# Side-chain changes in a nanobody against an actinomycete carrier domain

The nanobody covers a mostly helical surface of a carrier domain-containing protein from Actinomycetes, where a hydrophobic patch lies among polar side chains. All complexes described here are computer models, and the binding outcomes are predicted from them rather than measured.

Target sequence: MSVQNTFAGRVAATEIRALVTDILGVEVPGEGSFIGHGGDSFHAVVIVSRIEEQWGVEVEFLDVLNSTPDGLTETVNTALSGPAQQ

Starting nanobody: DVQLVESGGGLVQPGGSLRLSCAASGFTNDDYVMGWFRQAPGKEREFIGAILWDSGQTYYAVSEKGRFTISRDNSKNTLYLQMNSLRPEDTAVYYCASREIEALSNGGEDGRYWGQGTLVTVSS

A model of the two together, with the target as the first chain:
Amino acid sequence: MSVQNTFAGRVAATEIRALVTDILGVEVPGEGSFIGHGGDSFHAVVIVSRIEEQWGVEVEFLDVLNSTPDGLTETVNTALSGPAQQ
Amino acid sequence: DVQLVESGGGLVQPGGSLRLSCAASGFTNDDYVMGWFRQAPGKEREFIGAILWDSGQTYYAVSEKGRFTISRDNSKNTLYLQMNSLRPEDTAVYYCASREIEALSNGGEDGRYWGQGTLVTVSS
């Protein structure tokens, strides 16, 4: 793609788990807590940044820090439903 | 060697404002996240907010709700924290911290640096 940031569909949970795994350096299962797998504030900041870059949605820093990959997937997809068809 | 030096702390009255600075040196590239933390006596260190150094984009903990603003001067390698409407509960040692983004996946303290802290006291 020549432009990252605009996405008009749904994001699969596997994509979010892969992103989280890449940033934390350990595999986080879909219902595994971000903090319980070593995630901290700086990890969360970078994850928020990557979500915005890849899918064009803003998520709250605390929504990442206090979440799981599957929970975060739902948050991202909820944010996408406003400007795009599901 | 990366060094972070905070300054600008001091005594301020409730309702006042203060700007903290974090002078950074020793970075070899712009691939860092930098941020502010604080620790009040007897409490755990609390995240305030951060900036991605390359893009300048900022992120805040929800509890700050517009009283604190993070900014930078890229030409001086300096991070700022502007604090407005200060309250006695803002009394804490304020720390600047950084982390190399490529080191995030390595765990532990790899690529992480801390300043020594600057004390902010909010009291009448």
């Amino acid at each position: 793609m020549s432009v990252q940031n605009t996405f008009a569909g749904r994001v699969a949970a596997t994509e979010i788990r892969a992103l989280v795994t890449d940033i934390l350096g350990v595999e986080v299962p879909g219902e595994g807590s971000f903090i319980g797998h070593g995630g901290d504030s700086f990890h969360a900041v970078v994850i928020v940044s990557r979500i915005e870059e890849q899918w064009g949605v803003e998520v709250e820093f605390l929504d990442v820090l206090n979440s799981t990959p599957d929970g975060l997937t739902e948050t991202v997809n909820t944010a996408l439903s406003g400007p795009a068809q599901q | 060697d990366v060094q972070l030096v905070e300054s600008g702390g001091g005594l301020v009255q409730p309702g006042g404002s203060l700007r903290l600075s974090c002078a950074a040196s020793g970075f070899t590239n712009d691939d860092y996240v930098m941020g502010w933390f604080r620790q009040a006596p007897g409490k755990e260190r609390e995240f305030i907010g951060a900036i991605l150094w390359d893009s300048g984009q900022t992120y805040y903990a929800v509890s700050e709700k517009g009283r604190f603003t993070i900014s930078r001067d890229n030409s001086k390698n300096t991070l700022y924290l502007q604090m407005n409407s200060l309250r006695p509960e803002d009394t804490a040692v304020y720390y600047c911290a950084s982390r190399e983004i490529e080191a995030l996946s390595n765990g532990g303290e790899d690529g992480r640096y801390w300043g020594q802290g600057t004390l902010v006291t909010v009291s009448s």

Numbering runs sequentially along each chain, without an antibody scheme. Target F42 is the centre of the site, surrounded by binder V33, F37, F47, A50, A97, R99 and L104. Of the three binding loops, CDR1 meets target F42, CDR2 extends over target V45, V48 and S49, and CDR3 reaches target I23, D40, H43 and V46. Each candidate is made from, and compared with, the best design so far, called the incumbent.

## L104Q

L104Q, in CDR3, is predicted to bind worse. Leucine rests against target F42, H43 and V46 and makes a backbone hydrogen bond to H43, whereas glutamine holds no stable contact. The polar amide probably suits this patch poorly, and new packing between binder R99 and target H43 does not compensate.

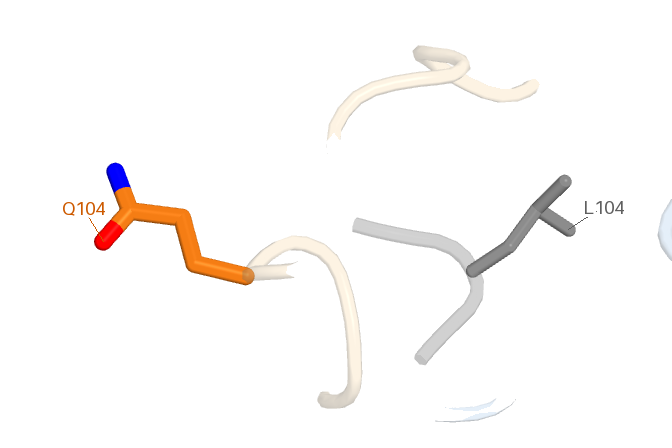
L104Q is shown with the old binder laid onto the new pose, the old side chain gray and the new orange; target residues, otherwise blue, are too distant to draw. The close-ups each come from a single predicted structure, whose polar contacts are dashed; the description keeps to bonds found in a majority of the models.

## V33F

With V33F in CDR1, the candidate is predicted to bind far worse. Valine sits against target F42, but the phenylalanine variant cannot be placed reliably on the target. The ring may be too large for the space.

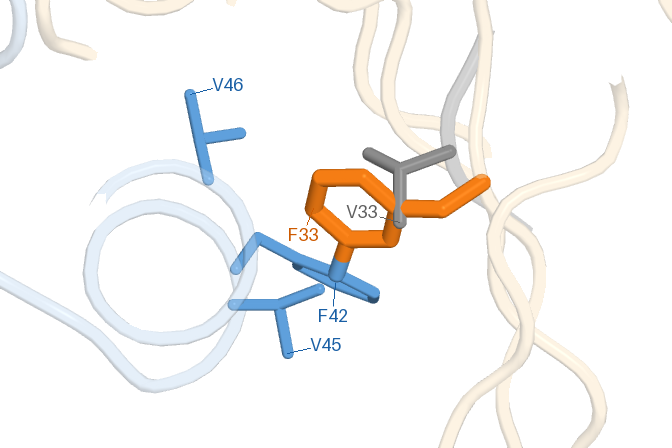
V33F with target F42, V45 and V46.

## S105G, N106Q and R112Y

Together, the CDR3 changes S105G, N106Q and R112Y are predicted to improve binding, and all three are carried forward. Glycine keeps the backbone hydrogen bond to target I23, and neither residue at 106 makes a lasting contact. At 112, a salt bridge to target D40 becomes a hydrogen bond, while the tyrosine ring adds packing against target F42. That packing is a plausible source of the gain, although the changes are not separated.

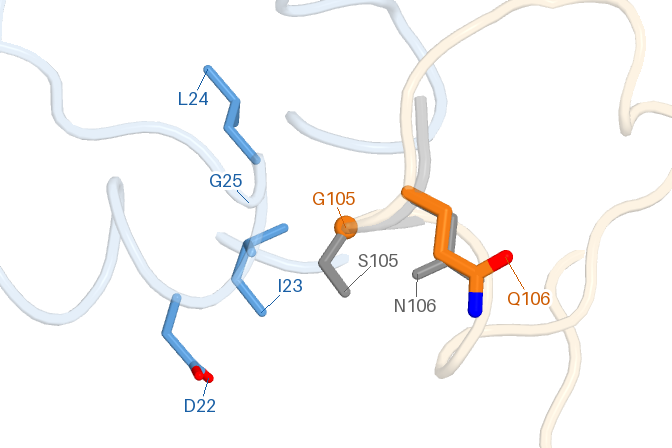
S105G and N106Q with target D22, I23, L24 and G25.

## G105S

Restoring serine through G105S gives a candidate that is predicted to bind better, and it becomes the incumbent, retaining N106Q and R112Y. Both residues make the same backbone bond to target I23, so the contacts do not explain the gain. Serine may make the loop less flexible.

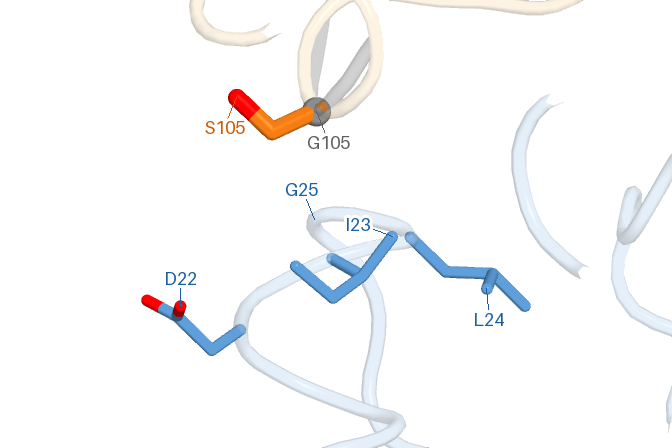
G105S with target D22, I23, L24 and G25.

## L52D

The CDR2 variant L52D is predicted to bind far worse. Leucine covers target V45, while aspartate only grazes target S49. The likely cost is the loss of hydrophobic packing, together with a charge placed near a nonpolar surface.

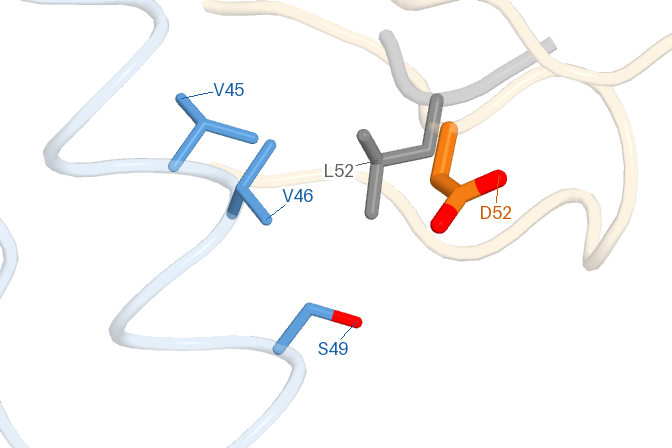
L52D with target V45, V46 and S49.

## V33D

Far worse binding is predicted for V33D. The valine contact with target F42 gives way to a model with no dependable binding arrangement. Aspartate is close to valine in size, which suggests that the difficulty is burying a charge beside the aromatic ring.

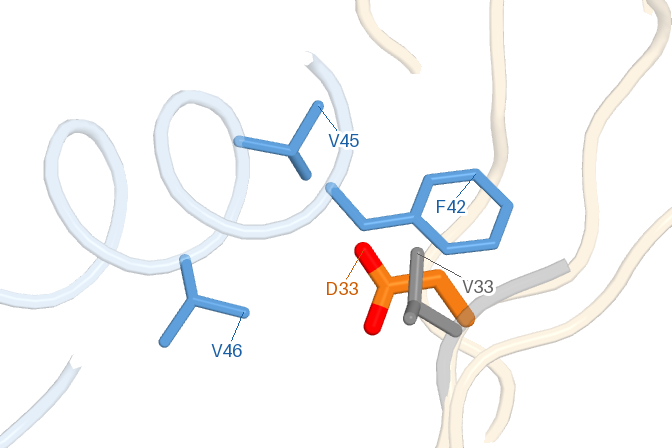
V33D, laid onto the earlier design's pose, with target F42, V45 and V46.

## G35P

G35P, at the end of CDR1, is predicted to bind far worse. Glycine scarcely reaches target F42, whereas proline presses against it. Binder V33 and F37 gain contacts, but binder F47, L52 and V62 lose theirs with target F42, V45 and L62, respectively. Proline may distort the strand or shift the target from its seat.

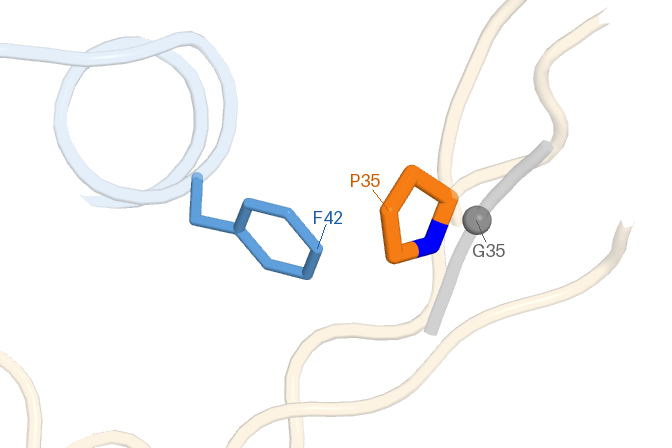
G35P with target F42.

## G35M

The G35M candidate is also predicted to bind far worse. Methionine reaches target S41, F42 and V45, and binder V33 gains target V45, but binder F47 again parts from target F42. Since two unlike side chains both fare badly, glycine probably serves by leaving room for the target's ring.

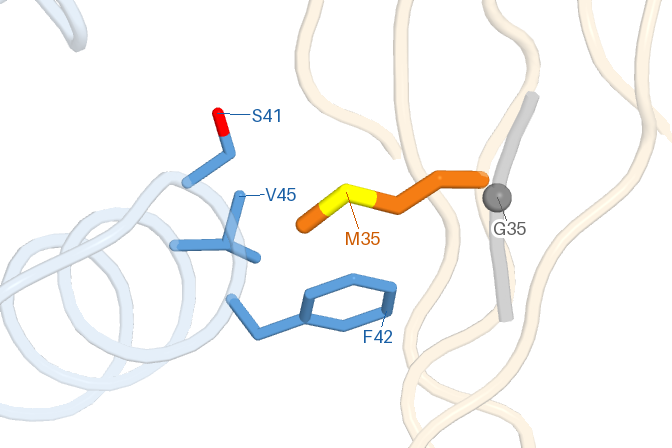
G35M with target S41, F42 and V45.

## S98A, E102S and Y112F

Combining S98A, E102S and Y112F in CDR3 is predicted to make binding far worse. Position 98 stays at the margin of target F42, and 102 has no persistent partner before or after. Phenylalanine at 112 keeps the packing against target F42 but lacks the hydroxyl to bond with target D40. That loss may matter, though the other changes could also alter the loop's shape.

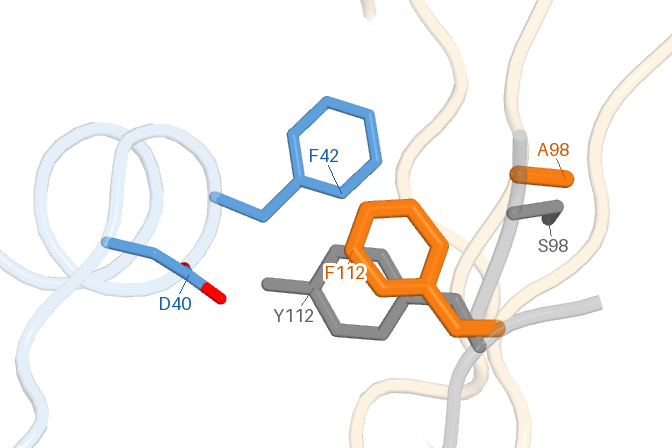
Y112F and S98A with target D40 and F42.

## V33Y, L52W and S105T

A candidate carrying V33Y, L52W and S105T is predicted to bind far worse. The original residues contact target F42, V45 and I23, respectively, but the variant yields no trustworthy pose. Crowding at 33 would agree with V33F, although no single change can be blamed.

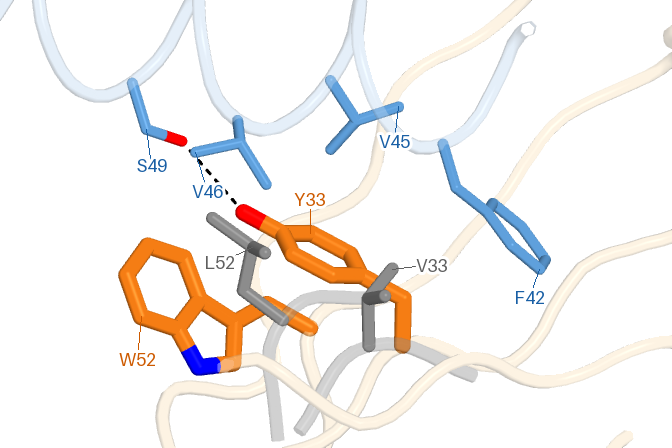
V33Y and L52W with target F42, V45, V46 and S49.

## L52I, Y59Q and I101L

Worse binding is predicted when L52I and Y59Q in CDR2 accompany I101L in CDR3. Position 52 still meets target V45, and 59 still meets target V45 and V48, but 101 trades packing against target V46 for glancing contact with V46 and R50. Binder A97 also loses target F42. This looser CDR3 fit may outweigh new contacts from binder A50 to target V45 and binder Q57 to target S49.

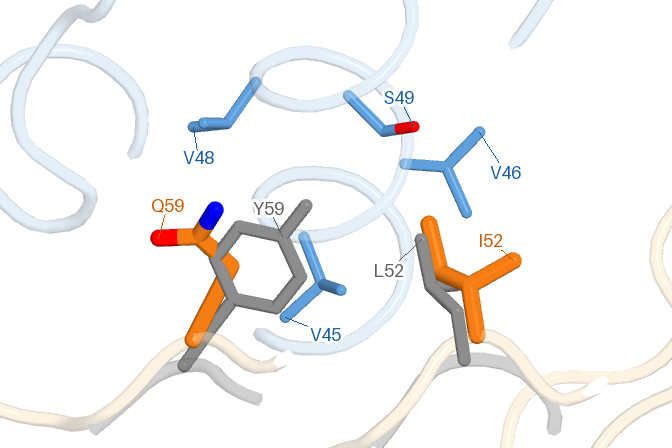
Y59Q and L52I with target V45, V46, V48 and S49.

## Y112N

On its own, Y112N is predicted to bind worse. Tyrosine bonds to target D40 and lies against target F42, while asparagine sustains neither interaction. Its amide can form hydrogen bonds, but the side chain is probably too short to reach, and it offers no ring.

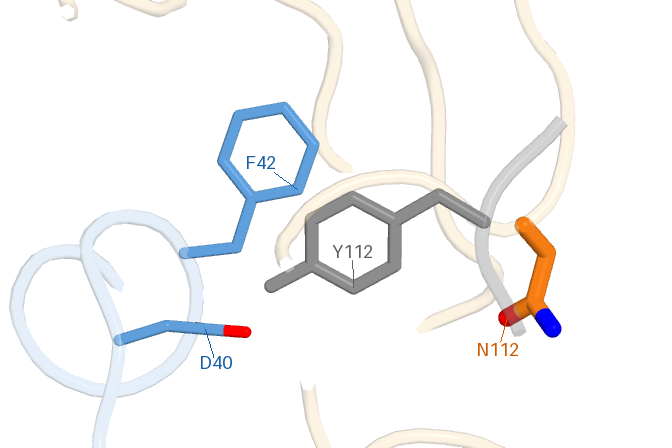
Y112N with target D40 and F42.

## R99Y

The prediction for R99Y, in CDR3, is far worse binding. Arginine only brushes target F42 in the incumbent, whereas tyrosine packs against target F42 and H43. Binder Y59 and L104 gain contacts with target F61 and I23, respectively. However, binder L104 loses its packing with target F42 and its bond to H43, and binder S105 loses its bond to target I23. The ring appears to displace this stretch of the loop.

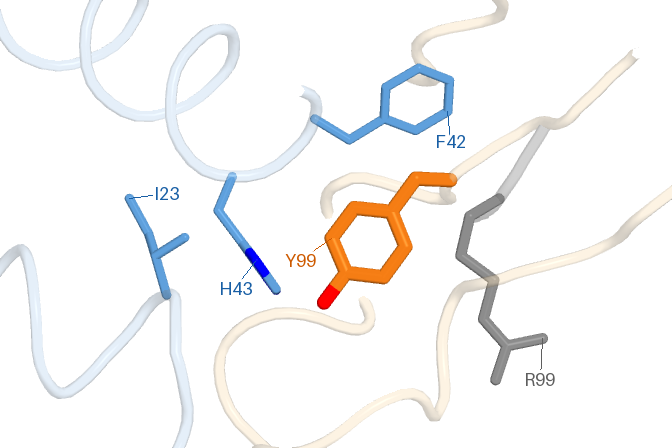
R99Y with target I23, F42 and H43.

## S105N, E109R and Y112N

The CDR3 combination S105N, E109R and Y112N is predicted to bind worse. Position 105 keeps its backbone bond to target I23, but 109 gives up its backbone bond and packing with target D40, and 112 disengages. Binder R99 gains a salt bridge to target D40, while binder I101 leaves target V46. Y112N is unfavorable alone and could account for the result.

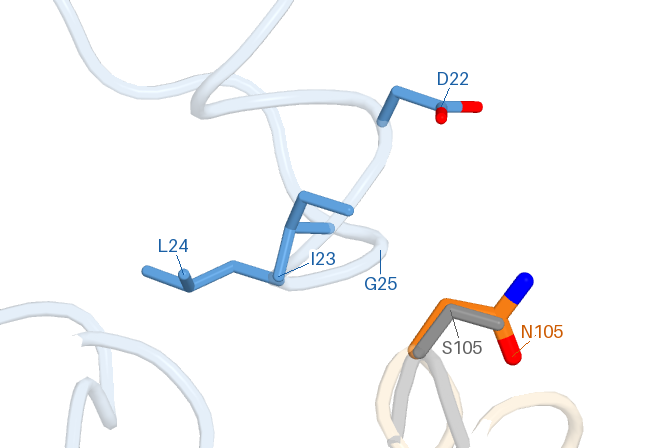
S105N with target D22, I23, L24 and G25.

## L52Y

L52Y is predicted to bind far worse. Tyrosine lies against target S49 instead of V45, and new contacts from binder V33 to target V45 and binder R99 to target D40 do not rescue it. Taken with L52D, this suggests a preference for a moderately sized aliphatic side chain.

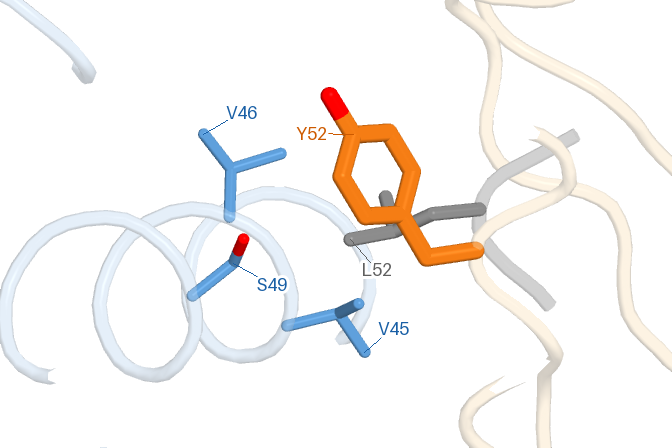
L52Y with target V45, V46 and S49.

## Y59V

With Y59V in CDR2, the nanobody is predicted to bind better, and the change is carried forward. Valine keeps the contacts with target V45 and V48 and adds target F61. Binder F37 now meets target S41, binder A50 meets target V45, and binder Q57 hydrogen-bonds to target S49. The smaller hydrophobic side chain may let the surfaces settle closer together.

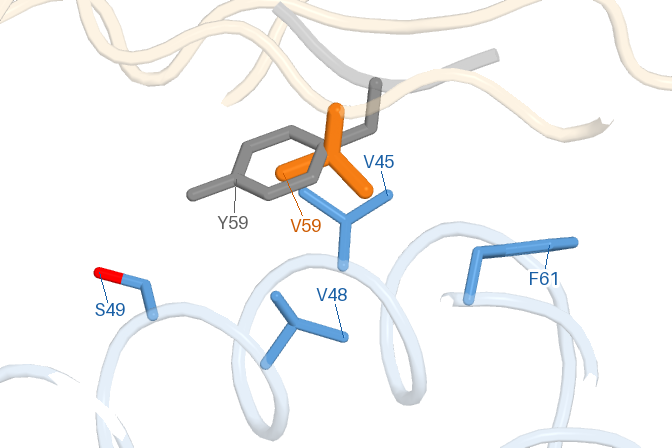
Y59V with target V45, V48, S49 and F61.

## M34I

M34I, in CDR1, leaves predicted binding about the same, and the incumbent stays. Both residues make only marginal contact with target F42. This side chain usually faces the nanobody's core, where a similar hydrophobic residue may serve equally well.

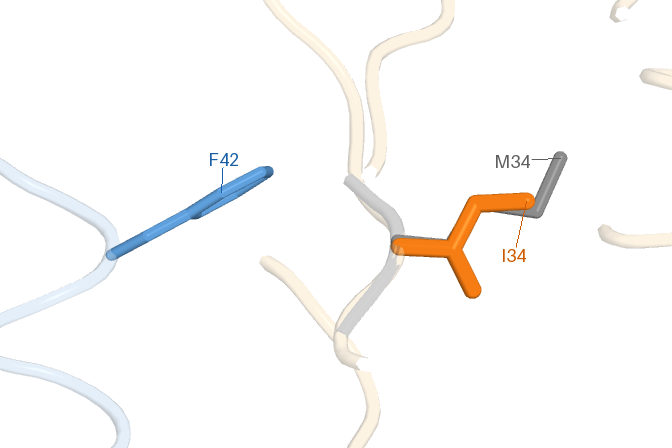
M34I with target F42.

## V33A

The V33A candidate is predicted to bind about as well as the incumbent and is not retained. Alanine still contacts target F42. Binder F47 loses its packing with that residue, binder Y112 its bond to the same residue's backbone, and binder I101 its contact with target V46, all without evident cost. Position 33 seems to tolerate shrinking far more readily than bulk or charge.

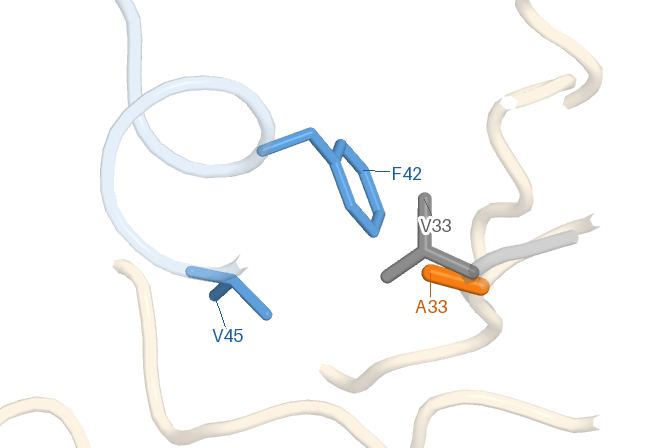
V33A with target F42 and V45.

## A97K

Little difference in binding is predicted for A97K, at the base of CDR3, so alanine stays. Lysine also lies against target F42, perhaps through its hydrocarbon stem. Binder F37, L52 and R99 lose contacts with target S41, V45 and F42, respectively, and binder E109 approaches the like-charged target D40. The contacts do not explain why this is tolerated.

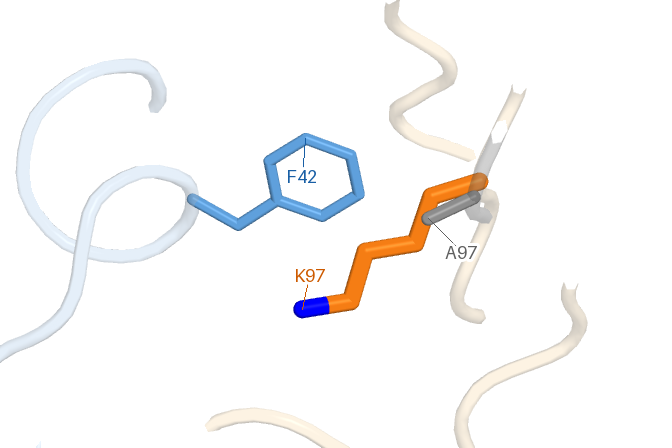
A97K with target F42.

## The design with Y59V, N106Q and R112Y

The best design of the series carries Y59V, N106Q and R112Y. It is predicted to bind far better than the start, and its interface is modelled with confidence.

Final sequence: DVQLVESGGGLVQPGGSLRLSCAASGFTNDDYVMGWFRQAPGKEREFIGAILWDSGQTVYAVSEKGRFTISRDNSKNTLYLQMNSLRPEDTAVYYCASREIEALSQGGEDGYYWGQGTLVTVSS

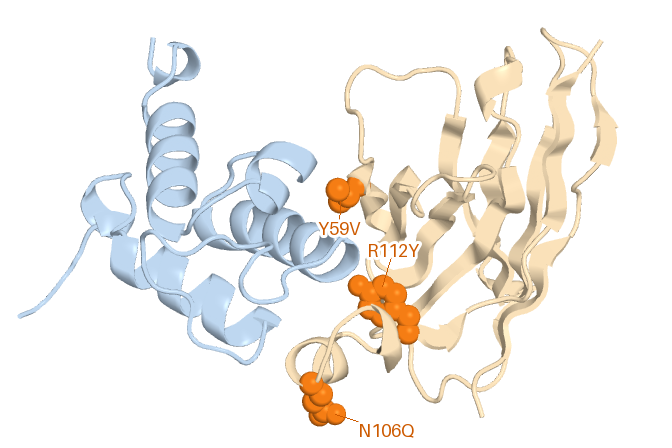
The final complex, with the target pale blue, the binder pale orange and the side chains of Y59V, N106Q and R112Y as orange spheres.

The predictions favor a largely hydrophobic pocket around target F42, lined by binder V33, F37, F47, A50, A97, R99, L104 and Y112. Among the residues tried, they prefer valine or alanine at 33, glycine at 35, arginine at 99 and leucine at 104. Tyrosine suits 112, probably because it both packs against target F42 and bonds to target D40. Serine is preferred to glycine at 105.

Over target V45, V48 and F61, the models favor aliphatic side chains, binder L52 and V59, while binder I101 covers target V46 and binder Q57 bonds to target S49 and E52 at the polar edge. They disfavor aspartate or aromatic rings at binder 33 and 52, amides at 104 and 112, and proline or methionine at 35 or tyrosine at 99, where extra contact with target F42 comes with far worse predicted binding.